# Reshaping a minibinder against an anti-anti-sigma factor

The target is an anti-anti-sigma factor from a Phycisphaerae bacterium, or possibly one domain of it: MTDTSLLQIFEHDGITNVEFVESNILDEMCIRRIGDEIASVIDRKGLPKIVLNFDNVSALSSSALGMLITLNTKVGDKKGSLILACIKGPIADVFRITKLDKAFTICDSMAEALSSLR

The starting binder is a miniprotein of 94 residues: NGPERRRIRRLFEELIRELKKRGSRSARIAIEKAREIIKALEEARNLEEAVERALAILDEFLGYIDYGNEEDLKVAAMLGIRVVQMMQIAEAAQ

Predicted structure:
Amino acid sequence: MTDTSLLQIFEHDGITNVEFVESNILDEMCIRRIGDEIASVIDRKGLPKIVLNFDNVSALSSSALGMLITLNTKVGDKKGSLILACIKGPIADVFRITKLDKAFTICDSMAEALSSLR
Amino acid sequence: NGPERRRIRRLFEELIRELKKRGSRSARIAIEKAREIIKALEEARNLEEAVERALAILDEFLGYIDYGNEEDLKVAAMLGIRVVQMMQIAEAAQ
Repeated sequence: MTDTSLLQIFEHDGITNVEFVESNILDEMCIRRIGDEIASVIDRKGLPKIVLNFDNVSALSSSALGMLITLNTKVGDKKGSLILACIKGPIADVFRITKLDKAFTICDSMAEALSSLR
Repeated sequence: NGPERRRIRRLFEELIRELKKRGSRSARIAIEKAREIIKALEEARNLEEAVERALAILDEFLGYIDYGNEEDLKVAAMLGIRVVQMMQIAEAAQ
């Protein structure tokens, strides 16, 4: 944990549930810190099972999407699972029109995401 | 739609500058597509037409994307966000 937390992380039954403190993930320094913290979780786990909960998130920059792409590759390299849950509004539009949903596992709800990892 | 067109042009000009830093094949193609979008914006009769053309150009660009390639995905995200921002600006102008 850093002195100033940008994430709330919950561990239960081998699943890591990540919630974002900020609704707008736009600042480059914040994005790097978020990426580093999640990457640390991935590194510590033999088989990472991670749900990123976007319920509180209204905006992502292209740098934030780049961070997610890097994390997805990292989890895949370990044969783990990374799920993006509760993506909505303009963020969902970006995934749809770019077809990034081909590269990610996206769930409409946390219940669906957690169920898929059991 | 003078102010909206200027905002949209700036979005894609800034994107081109960022893409020039990357050096990848997909970044070079995305620069070409961003320039095509700027041209489409200049030629369009209204913002709705400009958006329709931008979406078609984006779709053409996605044909060059390897969805297993990290750099290609990042470039697709860079261009895609700007097209969504363009759509939002055009929608707000109605």

The site on the target is mostly helical. One side runs from the loop residues L60 and S61 through S62, L65, G66, I69 and T70. The other includes V94, I97, T98, the loop residue K99, and L100, K102 and A103. The binder meets this surface with its helices 3 and 4 and the loop between them.

All structures and shifts in binding described here are predictions, not measurements. Each round makes a change to the parent sequence, meaning the best design so far, and compares the two.

## Binder helix 3 and the loop after it

Round 1. The L62→Y variant, modelled in complex with the target, is seemingly a weaker binder. In the parent, this helix 3 leucine rests against the target's T98. Tyrosine still reaches T98, extends to K99 and forms a hydrogen bond with the backbone of I97. However, the binder's Y67 loses its hydrogen bond to the target's T98 backbone, and binder L58 and V83 leave target I97 as binder M87 moves in. The larger ring probably gains its contacts at its neighbours' expense.

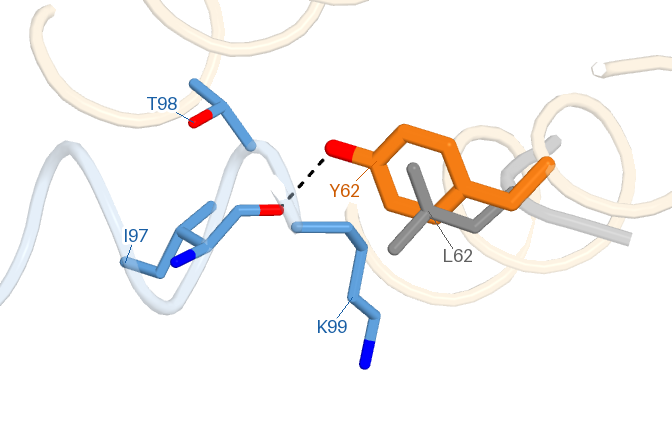
Binder L62→Y beside target I97, T98 and K99, with the old side chain in gray, the new one in orange and target residues in blue. Here and below, any dashes link polar atoms that lie close in one sampled model; the discussion ignores those that don't recur across predictions.

Round 2. If we introduce Y67→I in the binder's loop, the prediction is looser binding. Tyrosine lies against the target's K99 and bonds to the backbone of T98. Isoleucine, which has no hydroxyl to make such a bond, settles against target K102 and A103 instead. Further off, the binder's I81 slips from target L65 and V94, suggesting that this loop residue helps seat helix 4 as well.

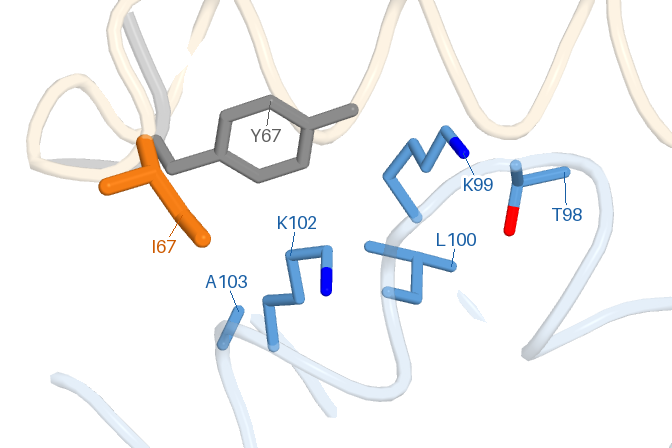
Binder Y67→I with target T98, K99, L100, K102 and A103.

## Helix 4 and the loop leading into it

Round 3. With K74→D, predicted binding weakens. This helix 4 lysine lays its long chain across the target's G66 and I69 and makes a hydrogen bond to T70. The short aspartate only grazes G66 and I69, and the bond is gone. It also puts a negative charge one helical turn from the binder's own E70, so either lost reach or unsuitable chemistry could be responsible.

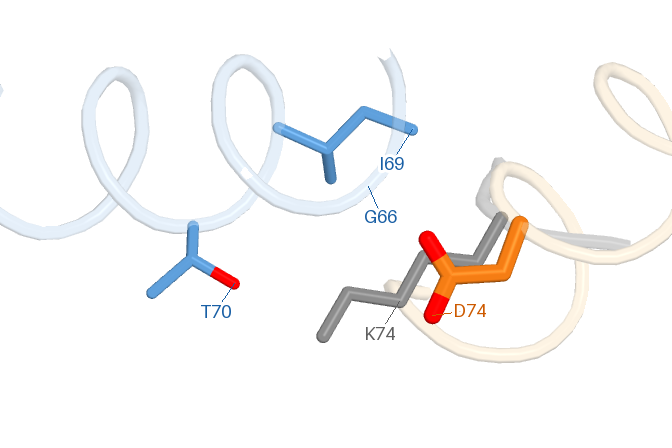
Binder K74→D facing target G66, I69 and T70.

Round 4. For K74→A, the computed binding is about unaltered, and the parent stays. Alanine also gives up the lysine's contacts, merely brushing the target's I69, while binder E70 picks up a contact with target T73. Lost reach alone therefore seems not to explain the previous round. The likelier trouble is aspartate itself, which is negatively charged and much less suited to a helix than alanine.

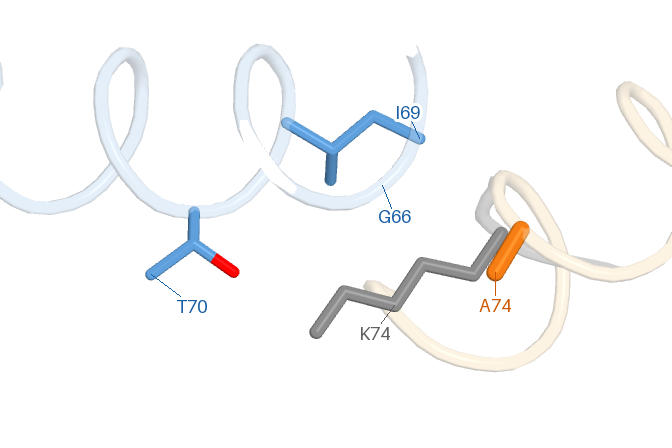
Binder K74→A facing target G66, I69 and T70.

Round 5. The modelled G80→N variant appears to be a far weaker binder. This helix 4 glycine sits just within reach of the target's I97 and T98. Asparagine presses against T98 and bonds to its backbone, and a salt bridge appears between binder D59 and target K99. Yet the binder's L62 and Y67 lose their hold on T98, and its L58 leaves I97. Glycine's value here is probably the room it leaves for the target to come close.

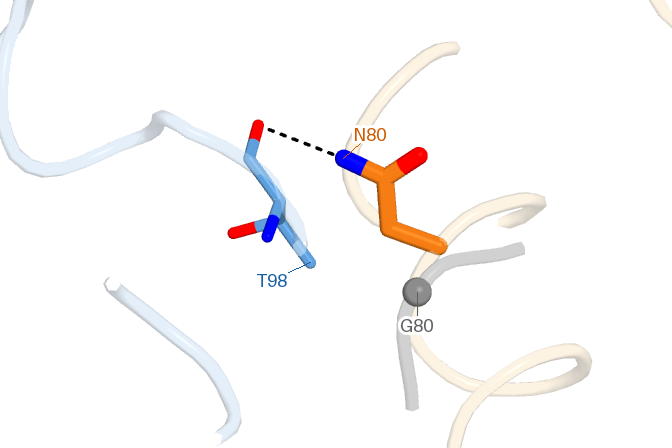
Binder G80→N next to target T98.

Round 6. If we put Y67→R into the loop, we can expect looser binding. Arginine stays against the target's K99 but does not reproduce the hydrogen bond to the T98 backbone. Binder V83 and V84 also lose touch with target I97 and D93, respectively. A flexible, positive side chain beside a lysine seems a poor substitute for a rigid ring tipped with a hydroxyl.

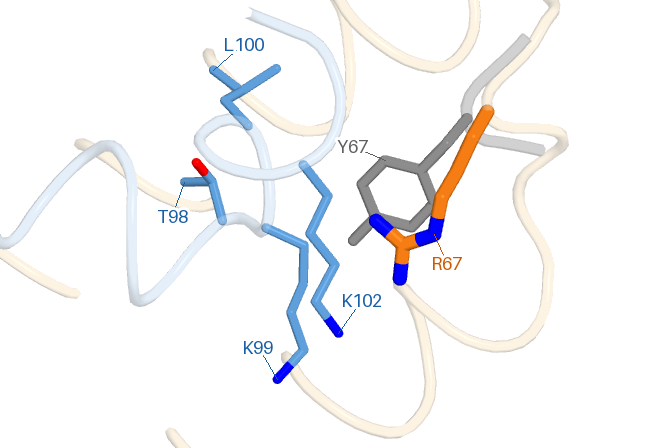
Binder Y67→R with target T98, K99, L100 and K102.

Round 7. With G80→P, predicted binding weakens sharply. The model cannot place this variant on the target with any confidence, so there are no new contacts to interpret. Proline adds bulk where glycine leaves space beside target I97 and T98, and it lacks the backbone hydrogen that a helix needs. Either could unsettle helix 4.

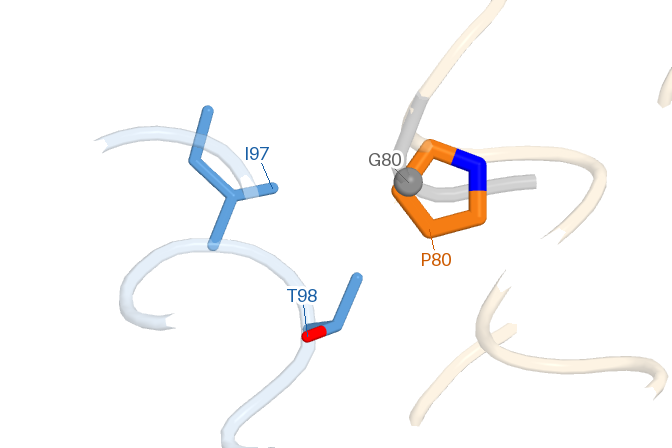
Binder G80→P near target I97 and T98.

Round 8. Binding computed for L73→E is about level with the parent, which we keep. This helix 4 leucine touches the target's I69, L100 and A103. Glutamate retains I69 and L100, and the binder's Y67 now reaches L100 too. A charge might seem unwelcome on a nonpolar patch, but glutamate can plausibly lay its carbon stem there while its tip points toward water.

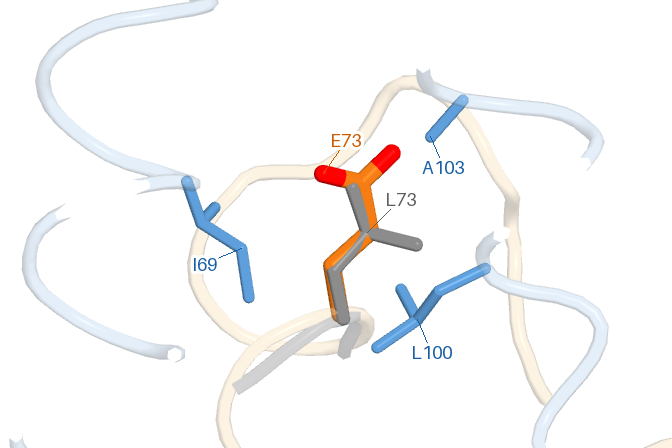
Binder L73→E against target I69, L100 and A103.

Round 9. The I81→F variant, as modelled, is seemingly no different as a binder, and is not carried forward. Further along helix 4, isoleucine fits among the target's S61, S62, L65 and V94. Phenylalanine keeps the serines but trades L65 and V94 for L60. One nonpolar fit apparently replaces another of similar worth.

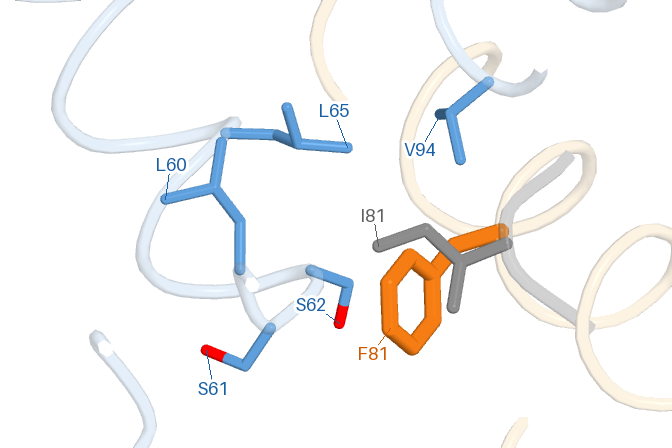
Binder I81→F among target L60, S61, S62, L65 and V94.

## Around the target's T98, and binder helix 2

Round 10. If we introduce L62→R, the model points to looser binding. Arginine abandons the target's T98 for K99, bringing like charges close together. As with tyrosine at this position, the binder's Y67 loses its bond to the T98 backbone, and binder L58 and V83 leave target I97. Repulsion may contribute, but the shared losses suggest that disturbing the fit around leucine matters too.

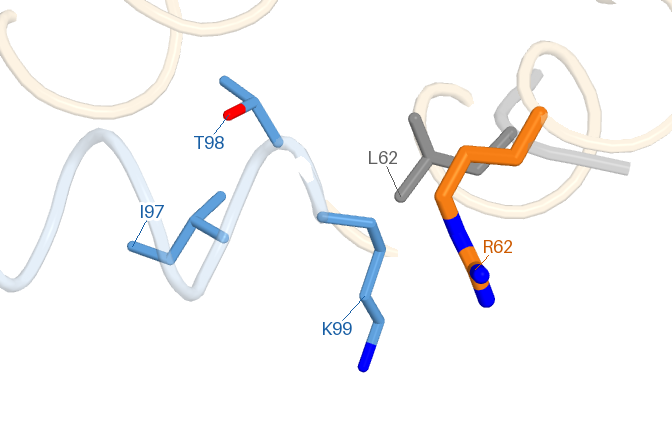
Binder L62→R beside target I97, T98 and K99.

Round 11. With Y67→G, binding is predicted to weaken. Removing the side chain ends both the bond to the target's T98 backbone and the contact with K99, leaving this position with no lasting hold on the target. Glycine may also loosen the loop. Since nonpolar, charged and absent side chains all fall short, the tyrosine seems to do a specific job.

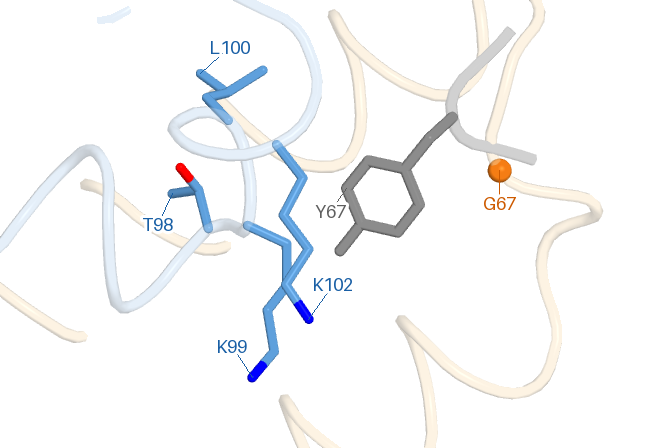
Binder Y67→G with target T98, K99, L100 and K102.

Round 12. For S26→A, the calculation gives tighter binding, and this variant becomes the parent sequence. Position 26 lies in binder helix 2, where neither serine nor alanine makes steady contact with the target, so contacts do not explain the gain. Alanine favors helices more than serine does and may steady the binder's fold.

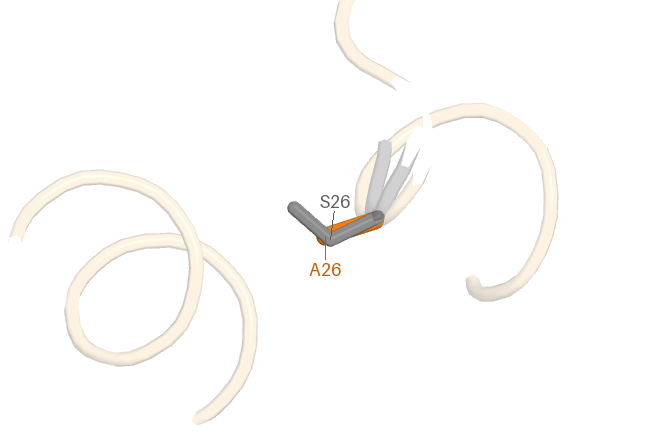
Binder S26→A, with no target residue near enough to be drawn.

Round 13. Modelled with the target, the A76→L variant is seemingly a stronger binder, and the parent sequence now carries S26→A/A76→L. This helix 4 alanine scarcely reaches the target's T98, whereas leucine sits firmly against it without displacing other contacts. It probably fills spare space with nonpolar surface. Compare binder position 80, a turn away: it too starts in faint contact with T98, yet neither larger residue tried there is tolerated.

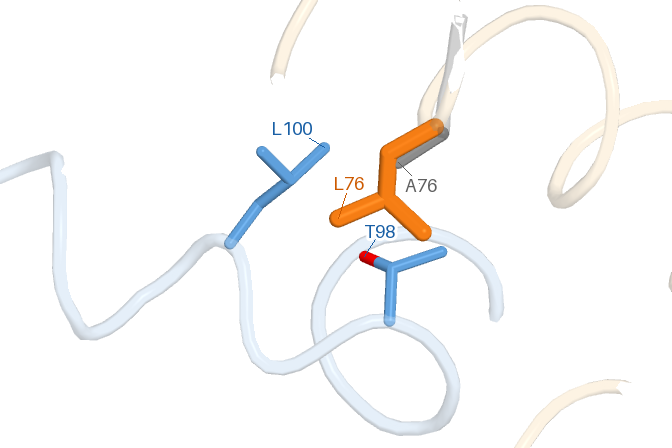
Binder A76→L near target T98 and L100.

## Across the site, from target S62 to A103

Round 14. If we introduce I81→F into this parent, what we expect is roughly steady binding, so isoleucine stays. The ring again exchanges the target's L65 and V94 for L60 while keeping S61 and S62. This time the binder's R82 also loses its hydrogen bond to target S62, at no clear net cost. The position seems to accept either nonpolar shape in both backgrounds.

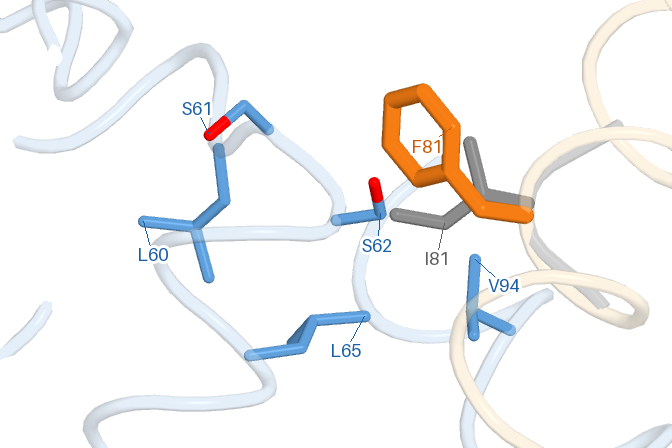
Binder I81→F, in the S26→A/A76→L background, among target L60, S61, S62, L65 and V94.

Round 15. With L62→F, modelled binding weakens. In the current parent, leucine touches the target's T98 and K99, and phenylalanine does the same. But the binder's Y67 switches its hydrogen bond from the T98 backbone to that of K99, and binder L55 and L58 come away from target I97. A new salt bridge from binder D59 to target K99 does not appear to compensate. As with tyrosine, the ring seems to shift the surrounding fit.

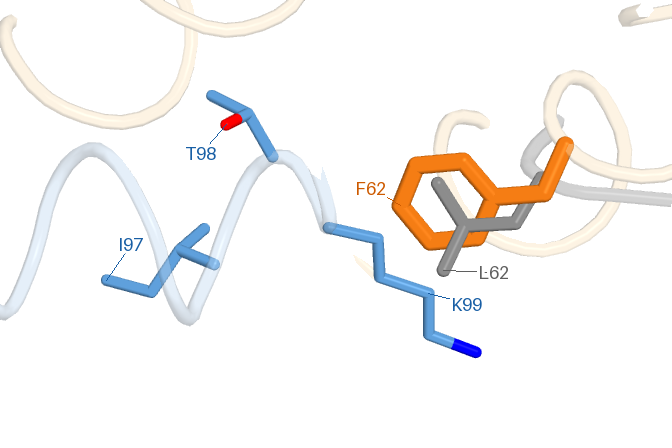
Binder L62→F beside target I97, T98 and K99.

Round 16. Computed for L62→Q, the result is weaker binding to the target. Glutamine leaves the target's T98, stays against K99 and forms a hydrogen bond with K102. Binder Y67 again moves its bond to the K99 backbone, and binder L55 loses target I97. Glutamine is close to leucine in size, so bulk cannot be the whole story. Every replacement tried here costs Y67 its bond to T98, suggesting that leucine's shape and nonpolar character together support it.

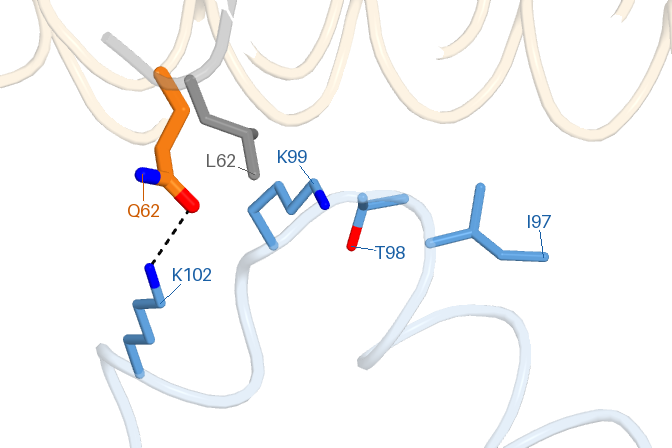
Binder L62→Q with target I97, T98, K99 and K102.

Round 17. The Y67→I variant of the current parent is, in the model, a far weaker binder. Tyrosine here lies along the target's K99 and K102 while bonding to the T98 backbone. Isoleucine again moves to K102 and A103 without that bond. Binder L62 loses target T98, binder L55 loses I97, and binder E70 loses a hydrogen bond to T73. The dependence between binder positions 62 and 67 thus seems to run both ways.

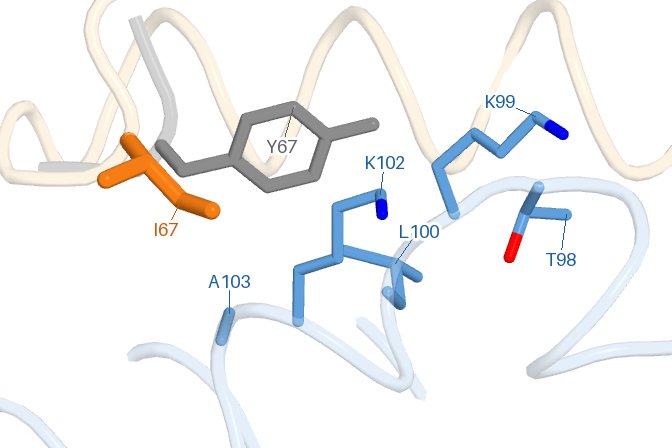
Binder Y67→I, in the S26→A/A76→L background, with target T98, K99, L100, K102 and A103.

## What this target wants from a binder

The best design overall carries S26→A/A76→L and is predicted to bind far better than the start, with a confidently modelled interface.

Its sequence is: NGPERRRIRRLFEELIRELKKRGSRAARIAIEKAREIIKALEEARNLEEAVERALAILDEFLGYIDYGNEEDLKVLAMLGIRVVQMMQIAEAAQ

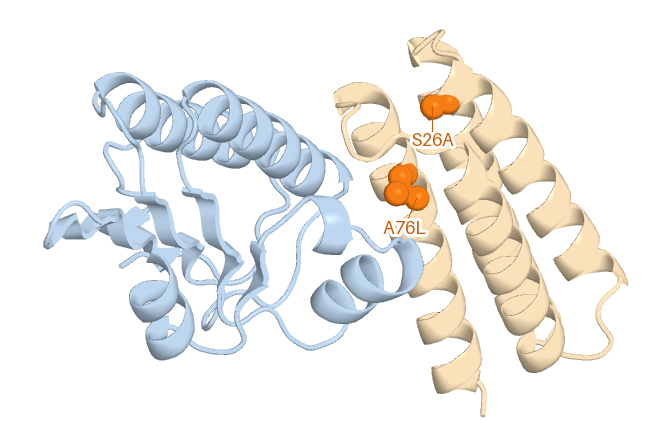
The whole final complex, with the target in pale blue, the binder in pale orange and the side chains that differ from the start as orange spheres.

The predictions favor a close fit around the target's I97, T98 and K99. On the binder, that means leucine at 62, tyrosine at 67 to bond with the T98 backbone, glycine at 80 to leave room, and leucine at 76 to meet T98. Binder L55, L58, V83 and V84 surround target I97 with nonpolar side chains, although none is varied here. Away from the interface, alanine is preferred to serine at binder position 26.

The side facing target L65 and I69 looks more forgiving. Binder position 73 accepts leucine or glutamate, 74 accepts lysine or alanine, and 81 accepts isoleucine or phenylalanine.

The predictions argue against aspartate at binder position 74, asparagine or proline at 80, aromatic, charged or polar replacements at 62, and giving up the tyrosine at 67. A new hydrogen bond or salt bridge is not enough when it comes with a disrupted fit around the target's T98.